A phenylalanine on one of the target's helices is the landmark of this site, a hydrophobic ring with an arginine beside it and a loop just beyond. The target is a resolvase HTH domain-containing protein from Pseudomonas, and the binder is an antibody Fv. All structures and binding outcomes here are computed, and none comes from an assay.

Target sequence: MSKVTHQQKVEAIRNSGLTYAEIAERCDVDTSTIFRIRQGSIADPRYSVGLAIDGLYCGVMRKKAKHAA

Starting design: VH: QVQLVQSGAEVKKPGASVKVSCKASGYTFTTLAINWMRQAPGQGLEWMGWINPKTGSTTYADKFQGRVTFTLDTSISTAYMELSRLRSDDTAVYYCARNGGDQPGWDYWGQGTLVTVSS VL: DVVMTQSPLSLPVTLGQPASISCRSSQSVLLEDNITFLHWYLQKPGQSPQLLIYLVSKRASGVPDRFSGSGSGTDFTLKISRVEAEDVGVYYCMQLLQDPYTFGQGTKLEIK

Predicted structure:
Amino acid sequence: MSKVTHQQKVEAIRNSGLTYAEIAERCDVDTSTIFRIRQGSIADPRYSVGLAIDGLYCGVMRKKAKHAA
Amino acid sequence: QVQLVQSGAEVKKPGASVKVSCKASGYTFTTLAINWMRQAPGQGLEWMGWINPKTGSTTYADKFQGRVTFTLDTSISTAYMELSRLRSDDTAVYYCARNGGDQPGWDYWGQGTLVTVSS
Amino acid sequence: DVVMTQSPLSLPVTLGQPASISCRSSQSVLLEDNITFLHWYLQKPGQSPQLLIYLVSKRASGVPDRFSGSGSGTDFTLKISRVEAEDVGVYYCMQLLQDPYTFGQGTKLEIK
């Protein structure tokens, strides 16, 4: 496991305190889509959805690094 | 024109194993999970588990844990379900179904594979 | 496990008349405040199940508008406004939130 999957990124974003609905709004998709990506039933999200998740994940990791310092 | 085509009917003795195939076409096989269900004669549907075709990660329903194995051959867009230590109450029609892309339900199902376990 | 309980289990209906099928879950299948992973399938005689309704009330592609779903909490209903001959089969409710994913027992709809 050398690469963080979108499933793992959604899990991290959820653990930072965002709801599935909040993530879905920022990704411009239905809430069920975000849940299904975290669940693994959507194994490979569309490019635009994946890119939006990447952006949120980077923001979460930046905040996490700041608070750990 | 999404289609899931399953292997043919099987007759097995108690204690044997069976492996059912599910060949997918009409979409990118690695994008959506494949579920396995069964339906005993005159009975309802029972979920056995699923496999993530991108990662190979599996989830088995507790009832089948230790007896069922899901595998893939992504080069031919095919999923497999193997059930071991068969009993007469494993006689059922076995189905594969993919998770929906745009619709959260399971939108395409295979035609079913009858497995008969005769004592 | 989430137990899905349907009623009735047998539903004879006169052609052209409405039909209603009830489904109750033993616990909530709500994700957060607004998404309930409750689906309905129809298994016509000799066929595989087909998706009819998803997320309580949304019709799957190609499903006629005489089919509708409703409900909240743990109580859900599938309605057919005017039963046609092609509607014969076994109807299953199903929850897809919590593994193991579970189906109701089925409701067999028959004409007459």
């Amino acid at each position: 496991m050398s690469k963080v999957t979108h499933q793992q990124k959604v899990e991290a974003i959820r653990n930072s305190g965002l709801t599935y609905a909040e993530i879905a709004e920022r990704c411009d998709v239905d809430t069920s889509t975000i849940f299904r990506i975290r669940q693994g039933s959507i194994a490979d999200p569309r490019y635009s959805v994946g890119l939006a998740i990447d952006g949120l994940y980077c923001g979460v990791m930046r905040k996490k690094a700041k608070h750990a310092a | 024109q999404v289609q899931l085509v399953q292997s043919g009917a099987e007759v097995k003795k108690p204690g044997a194993s069976v492996k059912v195939s599910c060949k997918a076409s009409g979409y990118t096989f690695t994008t959506l999970a494949i579920n396995w269900m069964r339906q005993a004669p005159g009975q309802g549907l029972e979920w056995m588990g699923w496999i993530n075709p991108k990662t190979g990660s599996t989830t088995y329903a507790d009832k089948f844990q230790g007896r069922v194995t899901f595998t893939l051959d992504t080069s031919i867009s095919t999923a497999y379900m193997e059930l071991s230590r068969l009993r007469s109450d494993d006689t059922a029609v076995y189905y594969c179904a993919r998770n929906g892309g745009d619709q959260p339900g399971w939108d395409y199902w295979g035609q079913g594979t009858l497995v008969t376990v005769s004592s | 496990d989430v137990v899905m309980t349907q009623s009735p289990l047998s539903l004879p209906v006169t052609l052209g008349q409405p039909a209603s099928i009830s489904c109750r879950s033993s616990q909530s299948v709500l994700l957060e405040d607004n998404i309930t992973f409750l689906h309905w399938y129809l298994q016509k005689p000799g066929q595989s199940p087909q998706l009819l309704i998803y997320l309580v009330s949304k019709r799957a592609s190609g499903v006629p508008d005489r089919f509708s779903g409703s409900g909240s909490g743990t109580d859900f209903t599938l309605k057919i406004s005017r039963v046609e001959a092609e509607d014969v089969g076994v109807y299953y409710c199903m929850q897809l939130l919590q593994d193991p994913y579970t189906f109701g027992q089925g409701t067999k709809l028959e004409i007459k």

Numbering is sequential along each chain and follows no antibody scheme. Binder residues are marked VH or VL, and unmarked residues belong to the target.

In the starting design, VL Leu31, VL Phe37 and VL Leu97 surround that phenylalanine, Phe35. The backbone of CDR-H3 hydrogen-bonds to Arg36, while CDR-H1 pairs its backbone with that of the target loop at Ser41, Ala43 and Asp44. Each trial is made from, and compared with, the working design, meaning the best one so far.

Trial 1 is VL Y101N, following which the complex shows essentially unchanged predicted binding. The tyrosine in CDR-L3 hydrogen-bonds to Gln39, whereas the shorter asparagine finds no lasting partner. That bond apparently adds little in this setting. The starting design remains the working design.

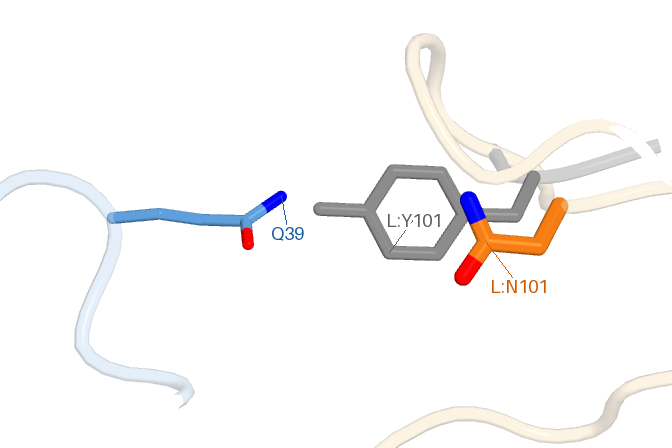
VL Y101N beside target Gln39, with the old side chain in gray, the new one in orange and the target in blue. Only one of the repeated predictions is pictured each time, with dashes for its possible hydrogen bonds; the description keeps to bonds found in a majority of the models.

In trial 2, computed affinity following VH T31S turns out about the same. Serine gives up the threonine's packing against Asp44 but keeps the hydrogen bonds to Ala43 and Asp44. These join backbone to backbone, which probably explains why the methyl group can be spared. Threonine stays.

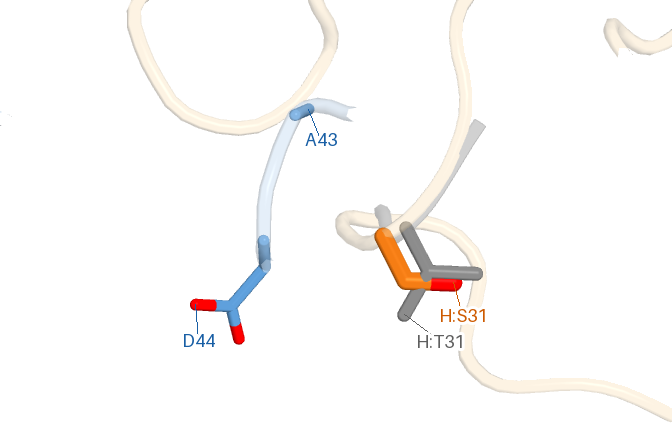
VH T31S with target Ala43 and Asp44.

Trial 3 makes VL E32D, which per the model probably does not alter affinity. Glutamate in CDR-L1 forms a salt bridge with Arg14, lies against Thr19 and Tyr20, and hydrogen-bonds to the backbone of Tyr20 and Ala21. Aspartate, one carbon shorter, keeps only the salt bridge. A new contact between VH Asn52 and Ala43 may offset the loss. The substitution is not adopted.

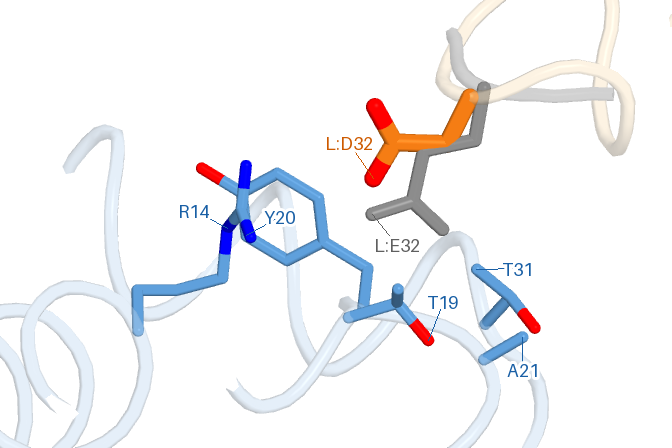
VL E32D with target Arg14, Thr19, Tyr20 and Ala21.

In the VH N99P + VL I35V variant of trial 4, the predicted bond with the target is far stronger than in the working design. In CDR-H3, an asparagine resting on Ser41 becomes a proline that only grazes Ser41 and Arg36. In CDR-L1, valine keeps the isoleucine's contact with Thr31 but not with Ser32. Elsewhere, VH Asn52 meets Ala43 and VH Gln103 gains a backbone hydrogen bond to Arg36. Proline may fix CDR-H3 in a useful shape, though neither substitution can be credited alone. Both are carried forward.

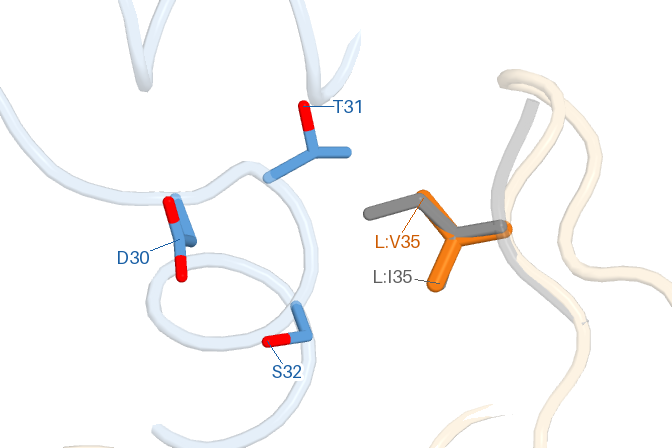
VL I35V with target Asp30, Thr31 and Ser32.

Following VH L32N + VH D102T in trial 5, the modelled complex shows severely impaired binding. The leucine's hydrophobic contact with Ile42 disappears, as does the salt bridge that the aspartate makes with Arg46 in the working design. Both replacements merely brush the target, and VH Thr31 stops packing against Asp44. Losing either the hydrophobic contact or the charge pair could explain the drop. Neither substitution is kept.

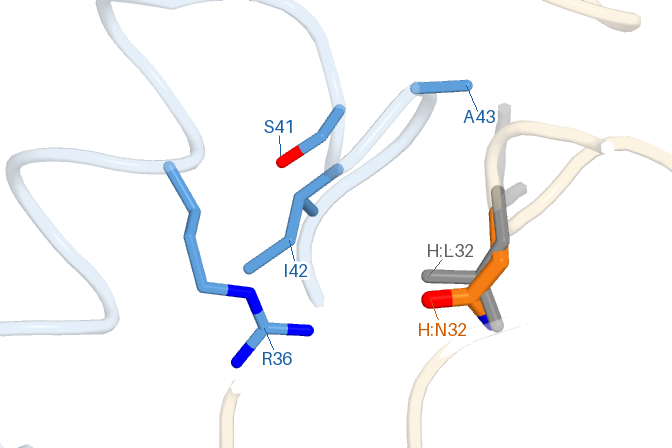
VH L32N with target Arg36, Ser41, Ile42 and Ala43.

In trial 6, predicted affinity following VH A33S + VL D33W turns out lower. Serine keeps the alanine's backbone hydrogen bond and packing with Ser41, and VL position 33 has no stable hold on the target as either aspartate or tryptophan. The contacts do not explain the decline, and the pair is dropped.

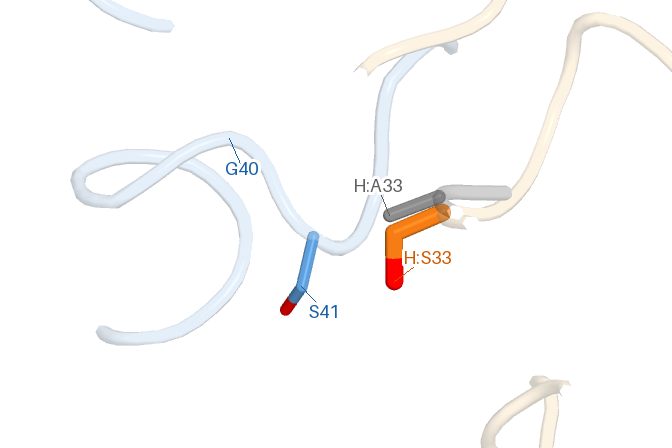
VH A33S with target Gly40 and Ser41.

Trial 7 makes VH G101A + VL D99L, which per the model probably boosts affinity. Alanine, like the glycine before it, only skims Arg36 and Ile42. In CDR-L3, leucine lightly touches Gln39, where aspartate had no settled contact. Its neighbours engage Gln39 more closely, VL Leu97 through a backbone hydrogen bond and VL Tyr101 through packing. A better fit there is a plausible cause, although the two substitutions are not separated. Both enter the working design.

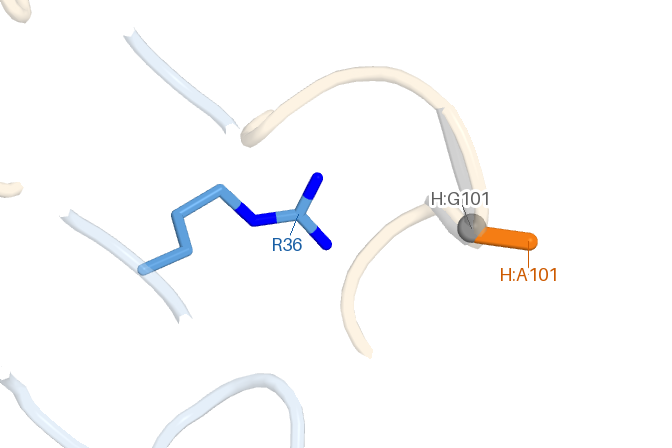
VH G101A with target Arg36.

In trial 8, the VH T31I + VL L96K variant is expected to bind far more weakly than the working design. Isoleucine preserves the threonine's contacts with Ala43 and Asp44, and lysine, like leucine, makes only glancing contact near Phe35. However, VL Leu97 loses its hydrogen bond to Gln39, VL Tyr101 its packing there, and VL Glu32 its bond to Ala21. Contacts gained between VL Glu32 and Arg14 and between VL Asn34 and Thr31 do not compensate. A charge beside the hydrophobic cluster may unsettle CDR-L3, but the isoleucine could also contribute. Both are discarded.

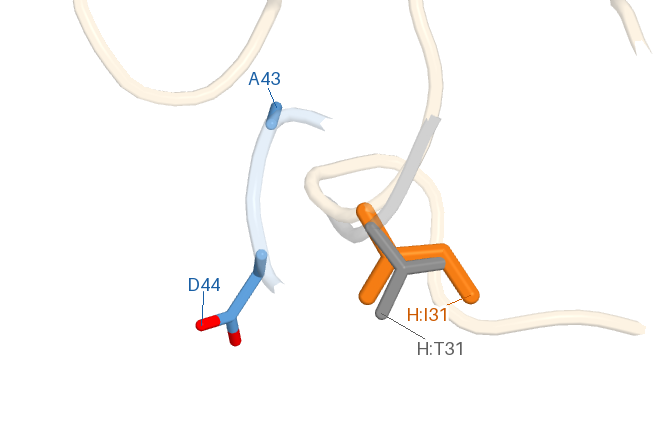
VH T31I with target Ala43 and Asp44.

Following VH D102P + VL L31K in trial 9, the complex shows greatly impaired predicted binding. The variant cannot be placed reliably on the target, so its contacts are unknown. Proline cannot replace the aspartate's salt bridge with Arg46, and lysine puts a charge where leucine lay against Tyr20 and Phe35. Either could be costly, and the working design stands.

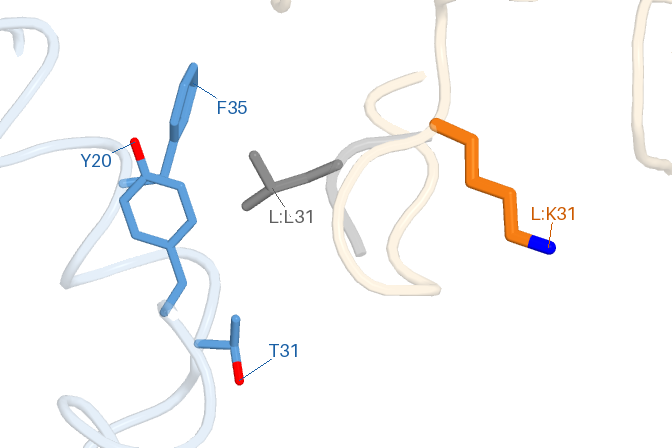
VL L31K, with the variant laid onto the earlier design's pose, beside target Tyr20, Thr31 and Phe35.

In trial 10, modelled affinity following VL L96G turns out roughly unchanged. Leucine and glycine alike are only marginally in touch with Phe35 and Gln39. VH Ala101 gains a backbone hydrogen bond to Arg36 and VH Pro104 settles against Ser32, with no clear net benefit. The leucine's bulk seems dispensable, so its removal alone is unlikely to explain trial 8. Leucine is retained.

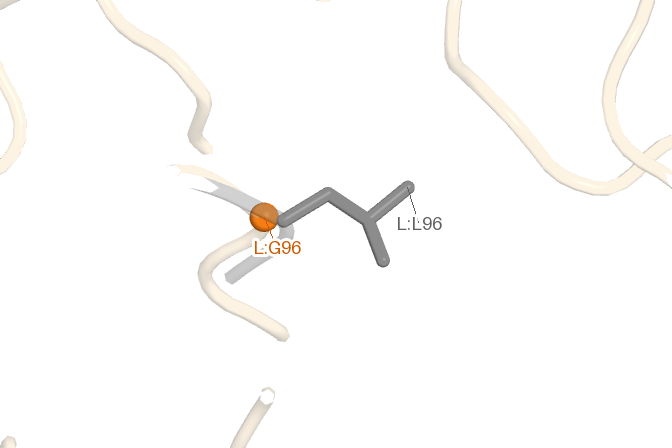
VL L96G, with no target residue close enough to be drawn.

Trial 11 makes VH L32W + VH P104S, which per the model probably lowers affinity sharply. Tryptophan still lies against Ile42, and serine keeps the proline's faint contact with Arg36 but not with Ser32. Further off, VH Asp102 loses its salt bridge with Arg46, VH Thr31 its packing against Asp44, and VL Glu32 its bond to Ala21, while the Arg14 and Thr31 contacts of trial 8 reappear. Extra bulk in CDR-H1 or a looser CDR-H3 may shift the interface. The pair is set aside.

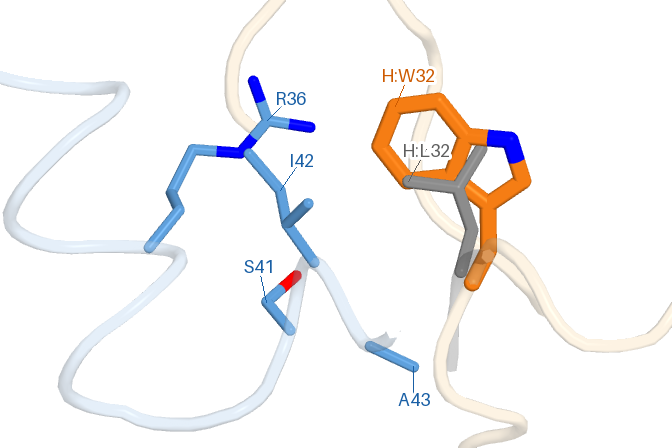
VH L32W with target Arg36, Ser41, Ile42 and Ala43.

In the VH P104W variant of trial 12, the computed bond with the target is far weaker than in the working design. Tryptophan presses against Ser32, which proline only brushes, and VL Glu32 pairs with Arg14. Yet the same contacts with Arg46, Asp44 and Ala21 are lost as in trial 11. Since these losses accompany both a small and a large replacement, the proline probably matters by shaping CDR-H3. It stays in place.

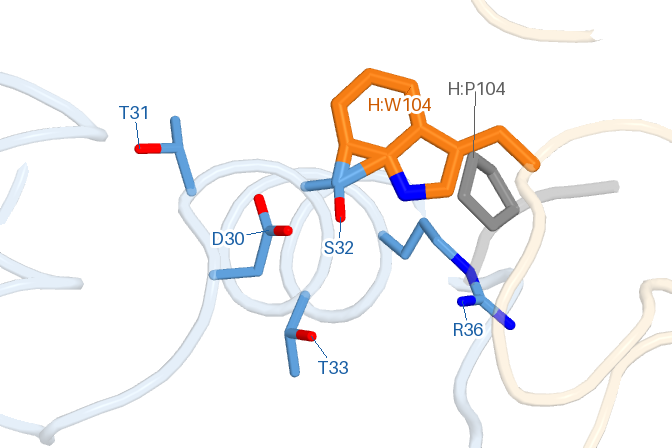
VH P104W with target Asp30, Thr31, Ser32, Thr33 and Arg36.

Following VH P99R + VL L96F in trial 13, the complex shows much poorer predicted binding. The original proline sits lightly by Arg36 and Ser41, and the leucine by Phe35 and Gln39. No dependable binding geometry emerges for the variant. Arginine may loosen the loop or repel Arg36, and phenylalanine may crowd its neighbours, but these are conjectures. Neither is taken up.

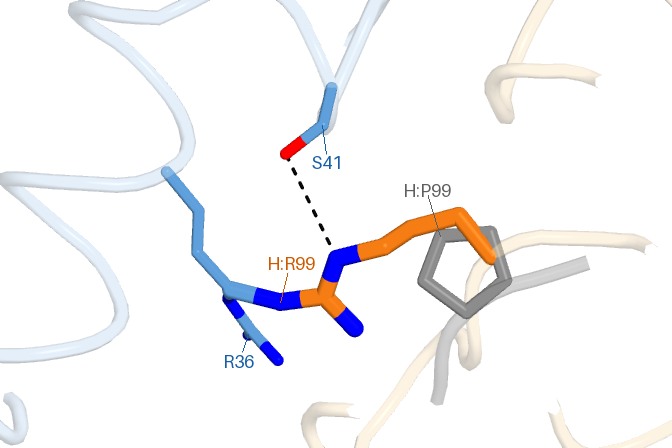
VH P99R with target Arg36 and Ser41.

In trial 14, predicted affinity following VH W106L turns out higher. Neither side chain at this CDR-H3 position holds a contact with the target, and the only other change is that VH Lys54 stops packing against Ala43. The contacts do not account for the gain, though a smaller residue might let the loop sit more comfortably. The substitution joins the working design.

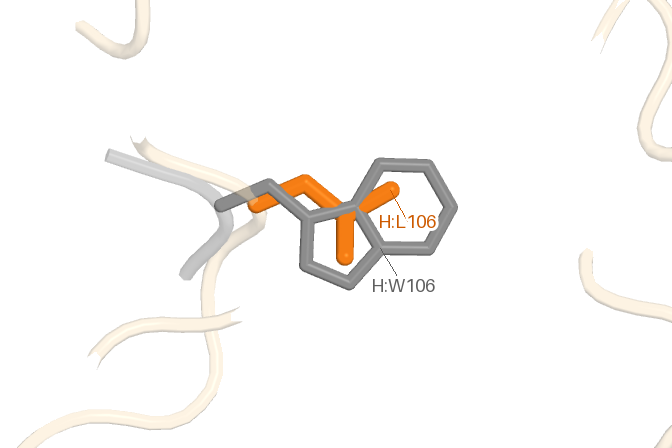
VH W106L, with no target residue near enough to be shown.

Trial 15 makes VH N52A, which per the model probably lowers affinity. Asparagine in CDR-H2 rests against Ala43, whereas alanine scarcely reaches Ala43 or Gly40. The adjacent VH Pro53 also loses its contact with Ala43, suggesting that asparagine helps seat this stretch against the target loop. Asparagine is kept.

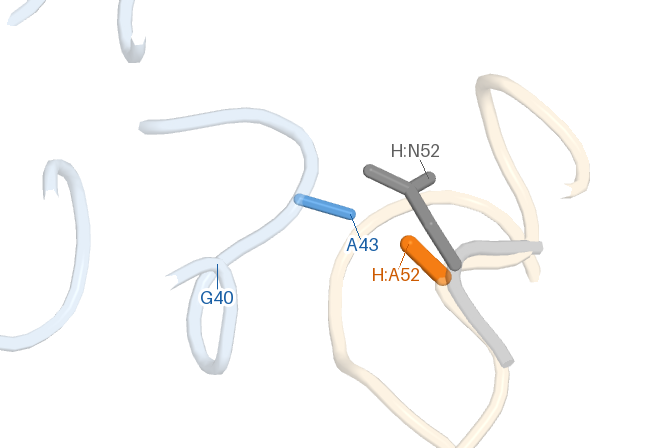
VH N52A with target Gly40 and Ala43.

The best design overall is that of trial 14. It carries VH N99P + VH G101A + VH W106L + VL I35V + VL D99L and is predicted to bind far better than the start, with a confidently modelled interface.

Final design: VH: QVQLVQSGAEVKKPGASVKVSCKASGYTFTTLAINWMRQAPGQGLEWMGWINPKTGSTTYADKFQGRVTFTLDTSISTAYMELSRLRSDDTAVYYCARPGADQPGLDYWGQGTLVTVSS VL: DVVMTQSPLSLPVTLGQPASISCRSSQSVLLEDNVTFLHWYLQKPGQSPQLLIYLVSKRASGVPDRFSGSGSGTDFTLKISRVEAEDVGVYYCMQLLQLPYTFGQGTKLEIK

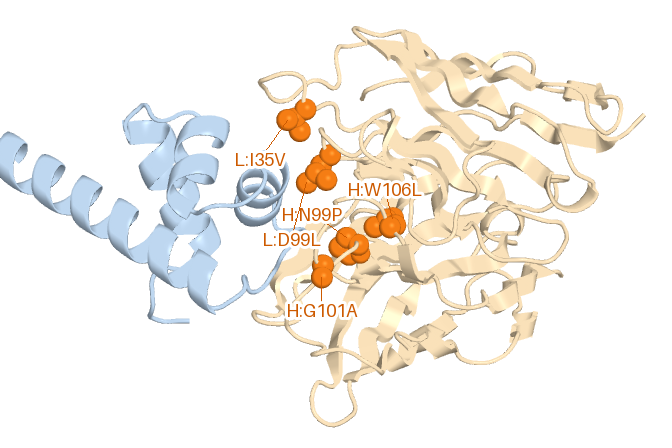
The whole final complex, with the target in pale blue, the binder in pale orange and the side chains that differ from the start as orange spheres.

Against this target, the predictions favor a hydrophobic surround for Phe35, supplied by VL Leu31, VL Phe37 and VL Leu97, with CDR-L3 and VH Trp50 close against Gln39. Along the target loop they favor backbone pairing through VH Thr31 and VH Ala33, an aliphatic VH Leu32 against Ile42, and VH Asn52 with VH Pro53 against Ala43. Complementary charges pair VH Lys54 with Asp44 and VH Asp102 with Arg46. The preferred CDR-H3 offers its backbone to Arg36 and has prolines at VH 99 and 104, alanine at VH 101 and leucine at VH 106.

Single substitutions support VH Asn52, VH Pro104 and VH Leu106, while the other preferences rest on paired substitutions or modelled contacts alone. Smaller side chains are tolerated, without benefit, at VH 31 and at VL 32, 96 and 101. The predictions favor avoiding positive charge beside Phe35, polar or bulky replacements for VH Leu32, a trimmed side chain at VH 52, and changes to CDR-H3 that give up VH Pro104 or the salt bridge with Arg46.